The target is an acyltransferase from Lachnoclostridium, with the sequence: MKGNVVINNAYSGCVKIGFADISLFDKKYERCIWDNTGEIVFNRTASIGHGSRIFNEGDLELGDNFTITANTGVVCCKRISFGNNCLISWDCLIMDTDFHKIIDINGNRINDNKDIVIGDNVWIGCRNLILKGTVINNDTVIAAGSSLVNHVFDDSNIIIGKRNEILKKGITWRQ

The starting design is a 75-residue minibinder: QEVNEFYGQRVSNDPDSEYYGLFYLYNEDTGEALLLKYDEDADTAKQLTPEEAEEYKKKAEENGDDLIFITPKKR

Predicted complex (target, then binder):
């Protein structure tokens, strides 16, 4: 086996993969996939729901109380980190790479992998695409159906939506 | 065990067990289990090297113990 997994503050049953079930997916054909050749760090408790797919050859770090509800892909080739108490709904894709190179007329690659950094207490709505270079600060909500790429949202306590748009400031959210 | 479940779990809760401190993380795609060893001083479970994992598997076979909490899933 290649790759490494570390669980900080581990206790029996603290990381659960494939336990959540929602009626939108055929459980027989929607299996959790785990392909790790890099480092994955669980900072205690995580629940990665049914049908989710983890591909990691970089550094993937998940804060405490991390939840993916279902059917979400995480593709890490460089670095993706989540703070504590993050909730990801379903049918999302979080990816720090385009996999293939885009070369300009001068022969220079213009689409290098870029870190994704997500702070504490972030709620990511369903059907979100979160791509390389996205930085989301604490206490933030990502509206369903958004597409975020290569943008740093400096503010905390906001709602982000559409294509890198701040829809509202000065909010909080609770589970 | 449910067929589509994949989780981290202690191999044994018995502190006198030679397997105490081992955690089990099942990889559904390969049918293989990742074994981790809990380090009480660091309060961290870290994945065993392939050599360390093989040593525990051989010891379990010699003892007649079932080291895996999760039955391998059908494909």

The site consists mainly of strands and loops near the target's N terminus. Binder strand 5 pairs with the backbone of target V5, I7 and N9 through Q47, A45 and D43, while strand 2 pairs with target G13, V15 and I17 through G8 and F6. Binder L36 rests on target V5 and I7, and binder F23 on target A10 and Y11.

All structures and outcomes described here are model predictions, not experimental results. Each step makes its swaps in the parent, the best design up to that point. Residues belong to the binder unless marked as the target's.

Step 1 combines F23I, E28D and Y38M, and predicted affinity falls sharply. In the parent, F23 covers target A10 and Y11, Y38 also meets target A10, and E28 has no lasting contact. The variant cannot be placed reliably on the target, so its contacts are unknown. Removing both aromatic rings from the same target loop is a plausible cause.

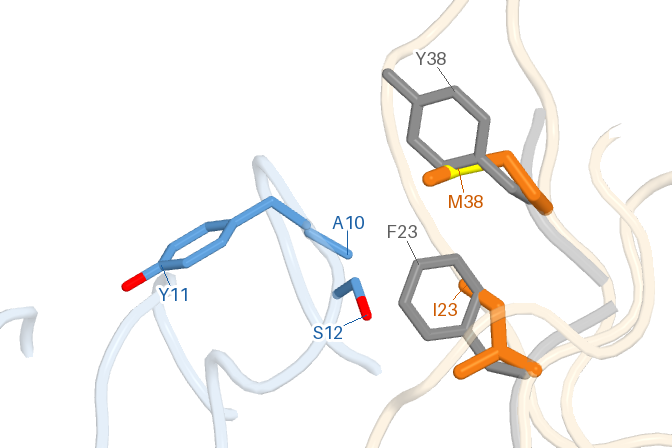
F23I and Y38M beside target A10, Y11 and S12, with old side chains in gray, new ones in orange and target residues in blue. In every panel, a dashed line is a polar contact in that particular model; the text goes by what most predictions agree on, which may be fewer bonds.

With D29N and L34S, step 2 is predicted to bind more weakly. D29 originally grazes target C32, and L34 grazes target V5 and W34; after the swaps, no dependable binding arrangement emerges. One swap removes a charge and the other puts a small polar group beside hydrophobic target residues, and either could contribute.

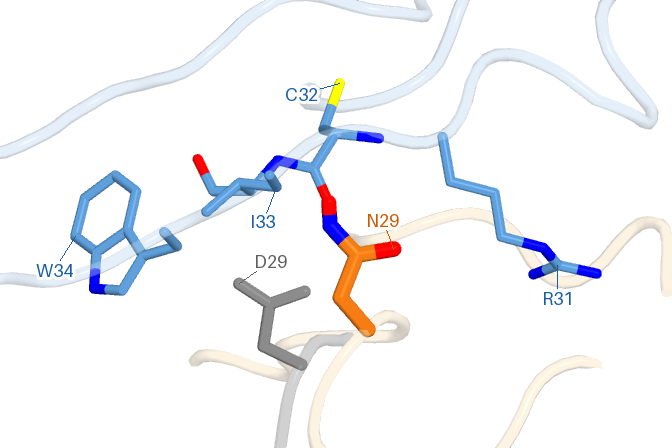
D29N with target R31, C32, I33 and W34.

Step 3 introduces N4E and T44E and is predicted to bind much worse. The parent's T44 hydrogen-bonds to target N8, while N4 lightly touches target I17, G18 and K27. The variant's position on the target is uncertain. A long, charged glutamate may be a poor substitute for threonine's short hydroxyl-bearing side chain, although N4E could share the cost.

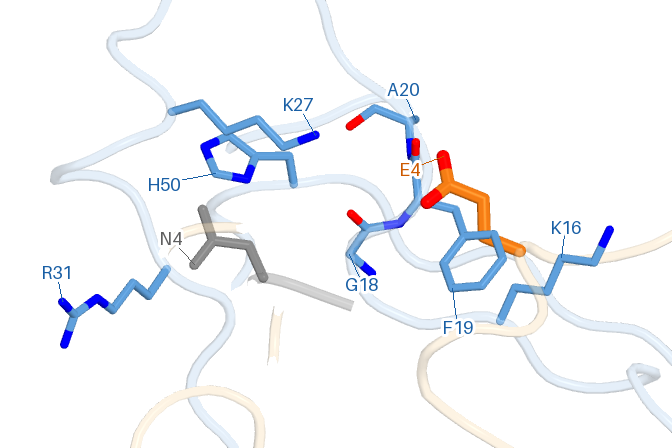
N4E, overlaid on the parent's pose, with target K16, G18, F19, A20, K27, R31 and H50.

In step 4, G8L and T44S raise predicted affinity. L8 keeps the backbone hydrogen bonds that glycine makes with target G13 and V15 and adds packing against target I7. S44 lies against target N8, where threonine makes a hydrogen bond. The binder also shifts, and Y38 leaves target A10. Leucine probably helps by burying hydrophobic surface and favoring a strand conformation more than glycine does, but the swaps are not tested separately. This design becomes the parent.

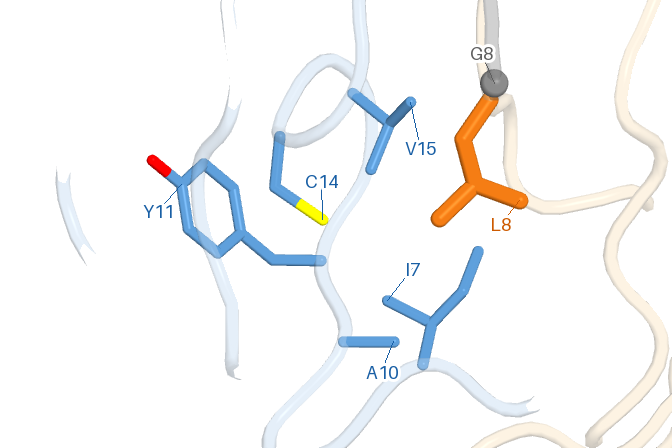
G8L with target I7, A10, Y11, C14 and V15.

Step 5 adds Y24M and T49S, and the design is predicted to bind more tightly. Neither position 24 in strand 3 nor position 49 in a loop contacts the target consistently, before or after, so the contacts do not explain the gain. Both swaps are carried forward.

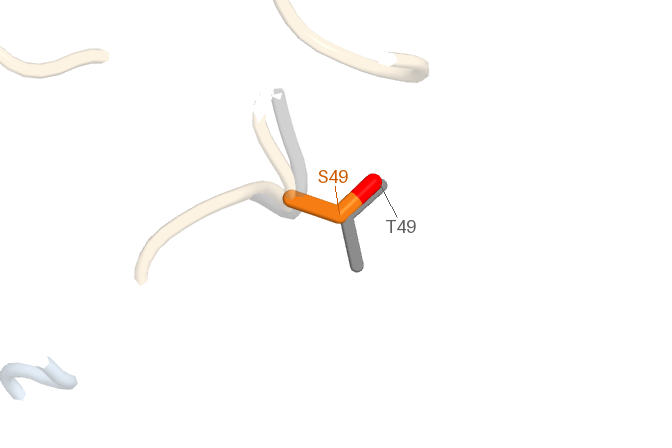
T49S, with no target residue near enough to be drawn.

Step 6 makes L34Y and L36A in strand 4, and predicted affinity drops steeply. In the parent, L36 sits against target V5 and I7, and L34 just reaches target W34. The variant has no well-defined placement. Alanine is probably too short to cover that hydrophobic patch, and the bulkier tyrosine may also be hard to accommodate.

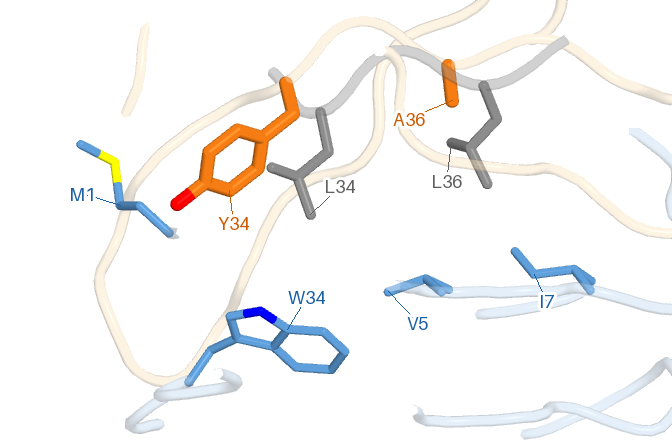
L36A and L34Y, overlaid on the parent's pose, with target M1, V5, I7 and W34.

E2R, L36M and S44H together make step 7, which is predicted to bind worse. R2 settles against target R31, which glutamate only brushes. M36 retains leucine's contacts with target V5 and I7, and H44 reaches target V6 as well as N8. These contacts offer no clear reason for the loss, though placing one arginine beside another may carry an electrostatic cost.

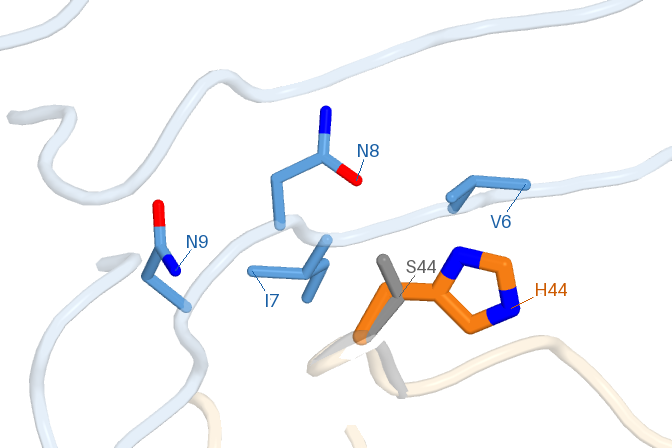
S44H with target V6, I7, N8 and N9.

Step 8 pairs Y7Q with A45I and is predicted to bind far more weakly. The parent's Y7 lies across target K16 and F19, and the backbone of A45 bonds to that of target I7. No trustworthy complex is obtained for the variant. Glutamine lacks the flat ring that suits those neighbors, while a branched isoleucine could crowd the strand pairing.

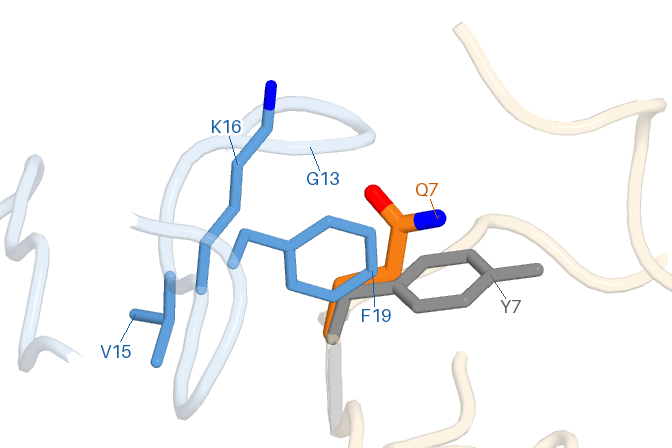
Y7Q with target G13, V15, K16 and F19.

Step 9 brings in Q1M, Q9K and I68P, and predicted affinity rises. M1 preserves glutamine's backbone pairing with target W34 and now also packs against that residue, as suits a flexible, nonpolar side chain next to an indole ring. K9, like Q9, only skims target S12, and loop position 68 has no persistent contact in either form. The methionine contact is the visible change, but it cannot be given sole credit. All three swaps pass into the new parent.

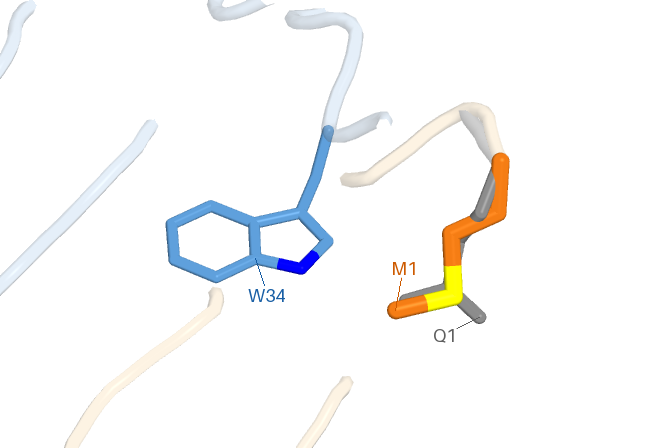
Q1M with target W34.

In step 10, M1F, K9L and F23L give a design predicted to bind much more weakly. F1 keeps methionine's interactions with target W34 and also meets the target's own M1, while L9 remains marginal at target S12. L23, however, loses the ring's contacts with target A10 and Y11. That uncovered loop is the likeliest cost. A new salt bridge from E2 to target R31 and packing of L25 against target V15 are not enough to compensate.

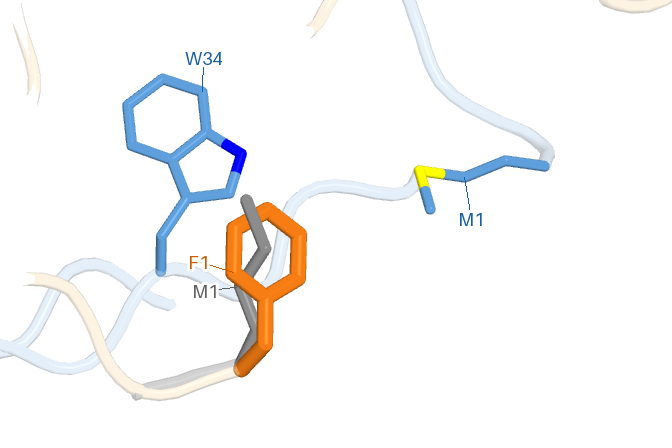
Binder swap M1F with target M1 and W34.

Step 11 tries M1Q and K9D, leaving predicted affinity about the same. Q1 gives up target W34 and only grazes target K28, V3 separates from target C32, and E5 loses its backbone bond to target I17. In exchange, D9 hydrogen-bonds to target S12, and N4 to the backbone of target C32. The gains may offset the losses, which suggests that the binder's N terminus has more than one workable arrangement. The parent is retained.

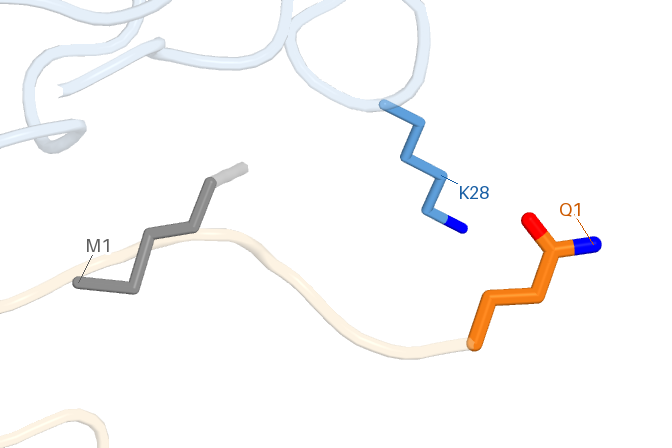
M1Q with target K28, the parent overlaid on the variant's pose.

Step 12 combines E5I, L8G and S44E, and the fall in predicted affinity is large. The parent's E5 pairs with the backbone of target I17, lies against target F19 and K27, and forms a salt bridge with that lysine. I5 has only glancing contact with target I17 and F19. G8 loses the packing against target I7 and the backbone bond to target V15, while E44 touches target V6 in addition to N8. Lost charge pairing and a looser strand 2 plausibly matter more than the packing gained by E2, L25 and L36.

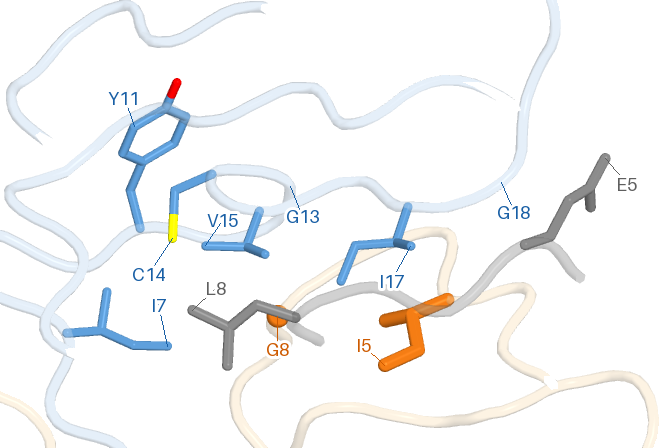
L8G and E5I with target I7, Y11, G13, C14, V15, I17 and G18.

With V3Q and L36V, step 13 is predicted to bind far worse. Q3 loses valine's backbone pairing and packing with target C32. V36 no longer reaches target I7 and scarcely meets target V5. The binder shifts, M1 and E5 lose their backbone bonds to target W34 and I17, and F6 stops packing against target I17. The disruption thus extends beyond the swapped positions, and either swap could set it off.

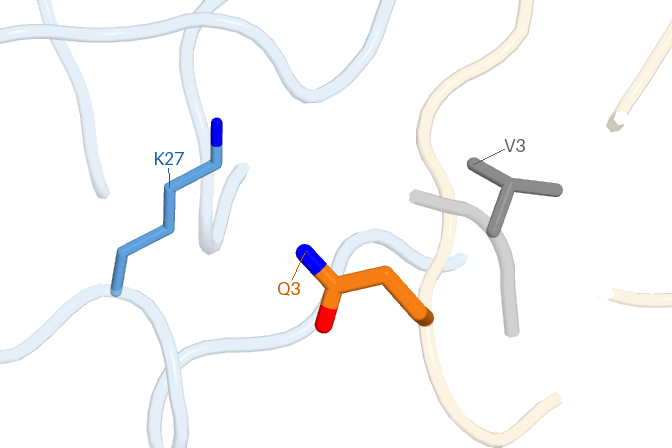
V3Q with target K27, the parent overlaid on the variant's pose.

Step 14 makes L36V alongside K46M, and predicted affinity again falls sharply. In the parent, L36 contacts target I7 and K46 lies along target V6; the variant cannot be positioned with any certainty. The shortened side chain at 36, shared with step 13, is a reasonable suspect, although the lysine swap may matter too.

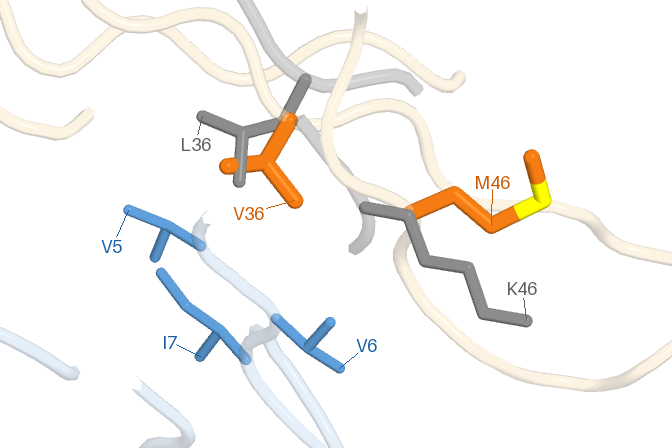
K46M and L36V, overlaid on the parent's pose, with target V5, V6 and I7.

Step 15, with F23M and P50A, is predicted to bind about as well as the parent. M23 keeps contact with target Y11 but not A10, and L25 gains contact with target V15. In the helix, A50 loses proline's faint touch on target M1. Methionine may be long and flexible enough to reach the loop where leucine in step 10 does not. Neither swap is carried forward.

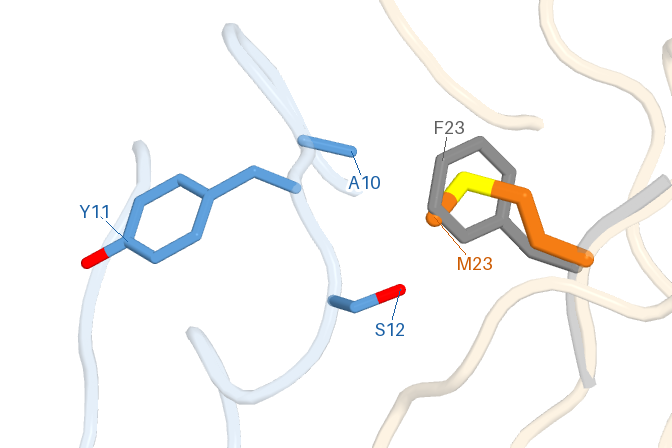
F23M with target A10, Y11 and S12.

Step 16 applies E5I and L8G while leaving S44 in place, and predicted affinity falls. I5 still lies against target F19 but loses the salt bridge to target K27 and the backbone bond to target I17. G8 keeps its backbone bonds to target G13 and V15 but has no side chain for target I7, which F23 now touches. The loss is smaller than in step 12, which differs only by S44E, so glutamate at 44 appears costly in this background.

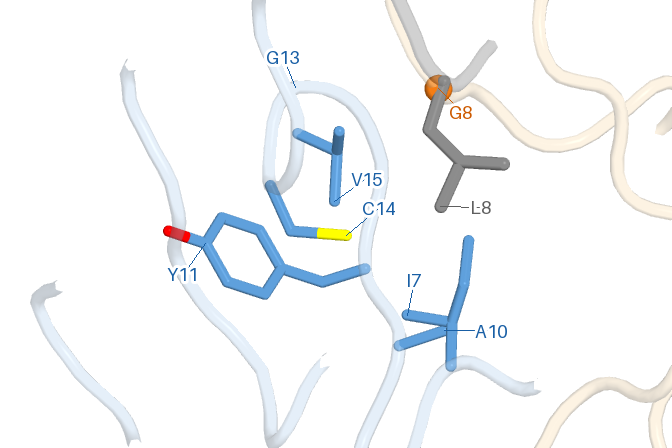
L8G with target I7, A10, Y11, G13, C14 and V15.

M1R and Q47T follow in step 17, and the design is predicted to bind more weakly. R1 disengages from target W34. T47 preserves the hydrogen bonds to target V5 and the packing against target N4, but no longer packs against target V5. V3 and E5 lose their backbone pairing, much as in step 11. Since that rearrangement is tolerated there, the cost here may come from arginine, the shorter threonine, or the absence of D9's bond to target S12.

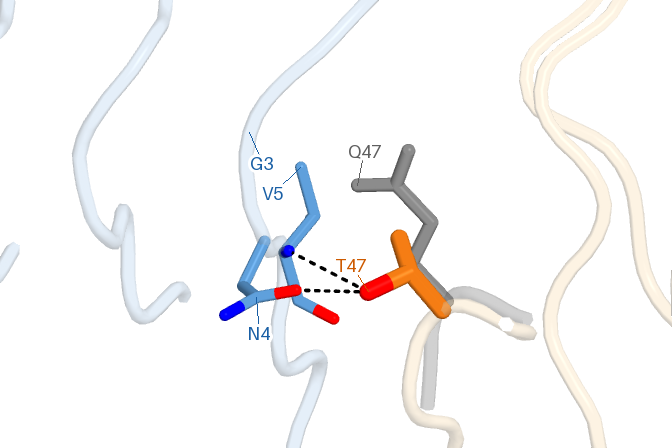
Q47T with target G3, N4 and V5.

Step 18 makes L8H and L36A and is predicted to bind much worse. H8 retains leucine's backbone bonds and its contact with target I7, and also reaches target A10 and C14. A36 loses target I7, and F23 comes away from target A10 and Y11, despite gains elsewhere at E2 and L25. Histidine may displace F23 while alanine leaves a gap in the hydrophobic packing.

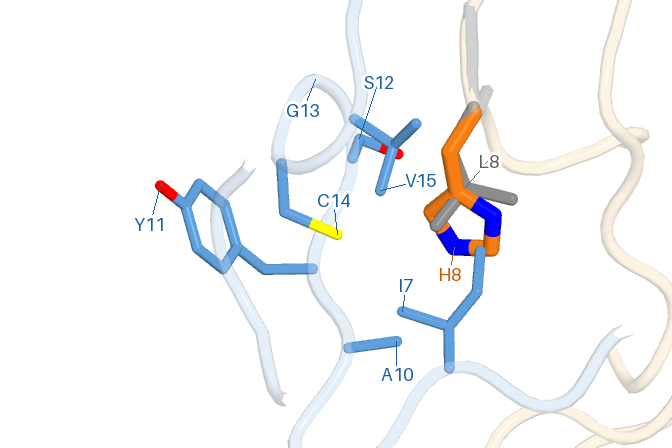
L8H with target I7, A10, Y11, S12, G13, C14 and V15.

The best design overall comes from step 9. It carries Q1M, G8L, Q9K, Y24M, T44S, T49S and I68P, has a confidently modelled interface, and is predicted to bind far more tightly than the starting design.

Its sequence is: MEVNEFYLKRVSNDPDSEYYGLFMLYNEDTGEALLLKYDEDADSAKQLSPEEAEEYKKKAEENGDDLPFITPKKR

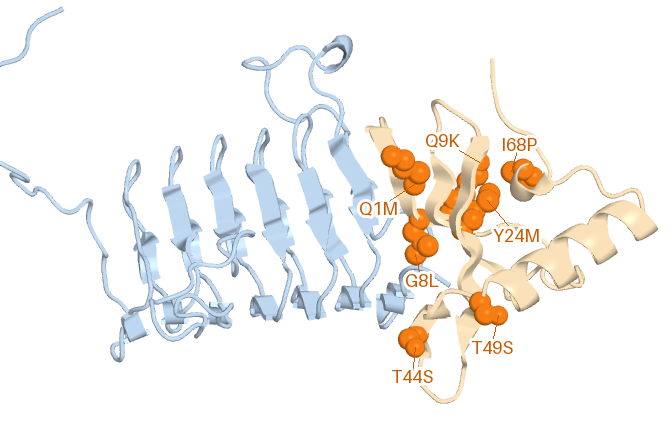
The final complex, with the target in pale blue, the binder in pale orange and side chains that differ from the start as orange spheres.

The predictions favor a binder that pairs its backbone with the target's strands and fills the adjoining space with hydrophobic side chains. D43, A45 and Q47 pair with target N9, I7 and V5, while E5, F6 and L8 pair with the target stretch from G13 to I17. M1 and V3 extend the pairing to target W34 and C32, although another arrangement of this end does about as well.

Among side chains, the favored set has leucines at 8 and 36 against target I7, phenylalanine or methionine at 23 against target Y11, and an aromatic ring at 7 over target K16 and F19. It also has glutamate at 5 beside target K27 and a small polar residue at 44 beside target N8. Because the swaps come in groups, these preferences are inferences, and some gains have no visible explanation at the interface.

The predictions most consistently disfavor replacing L36: every variant with alanine, valine or methionine there fares worse. They also argue against leucine or isoleucine at 23, glutamate at 44, and giving up the E5 salt bridge together with the L8 side chain. Extra contacts elsewhere do not restore predicted affinity in variants that lose the packing of L36 or pull position 23 off the target altogether.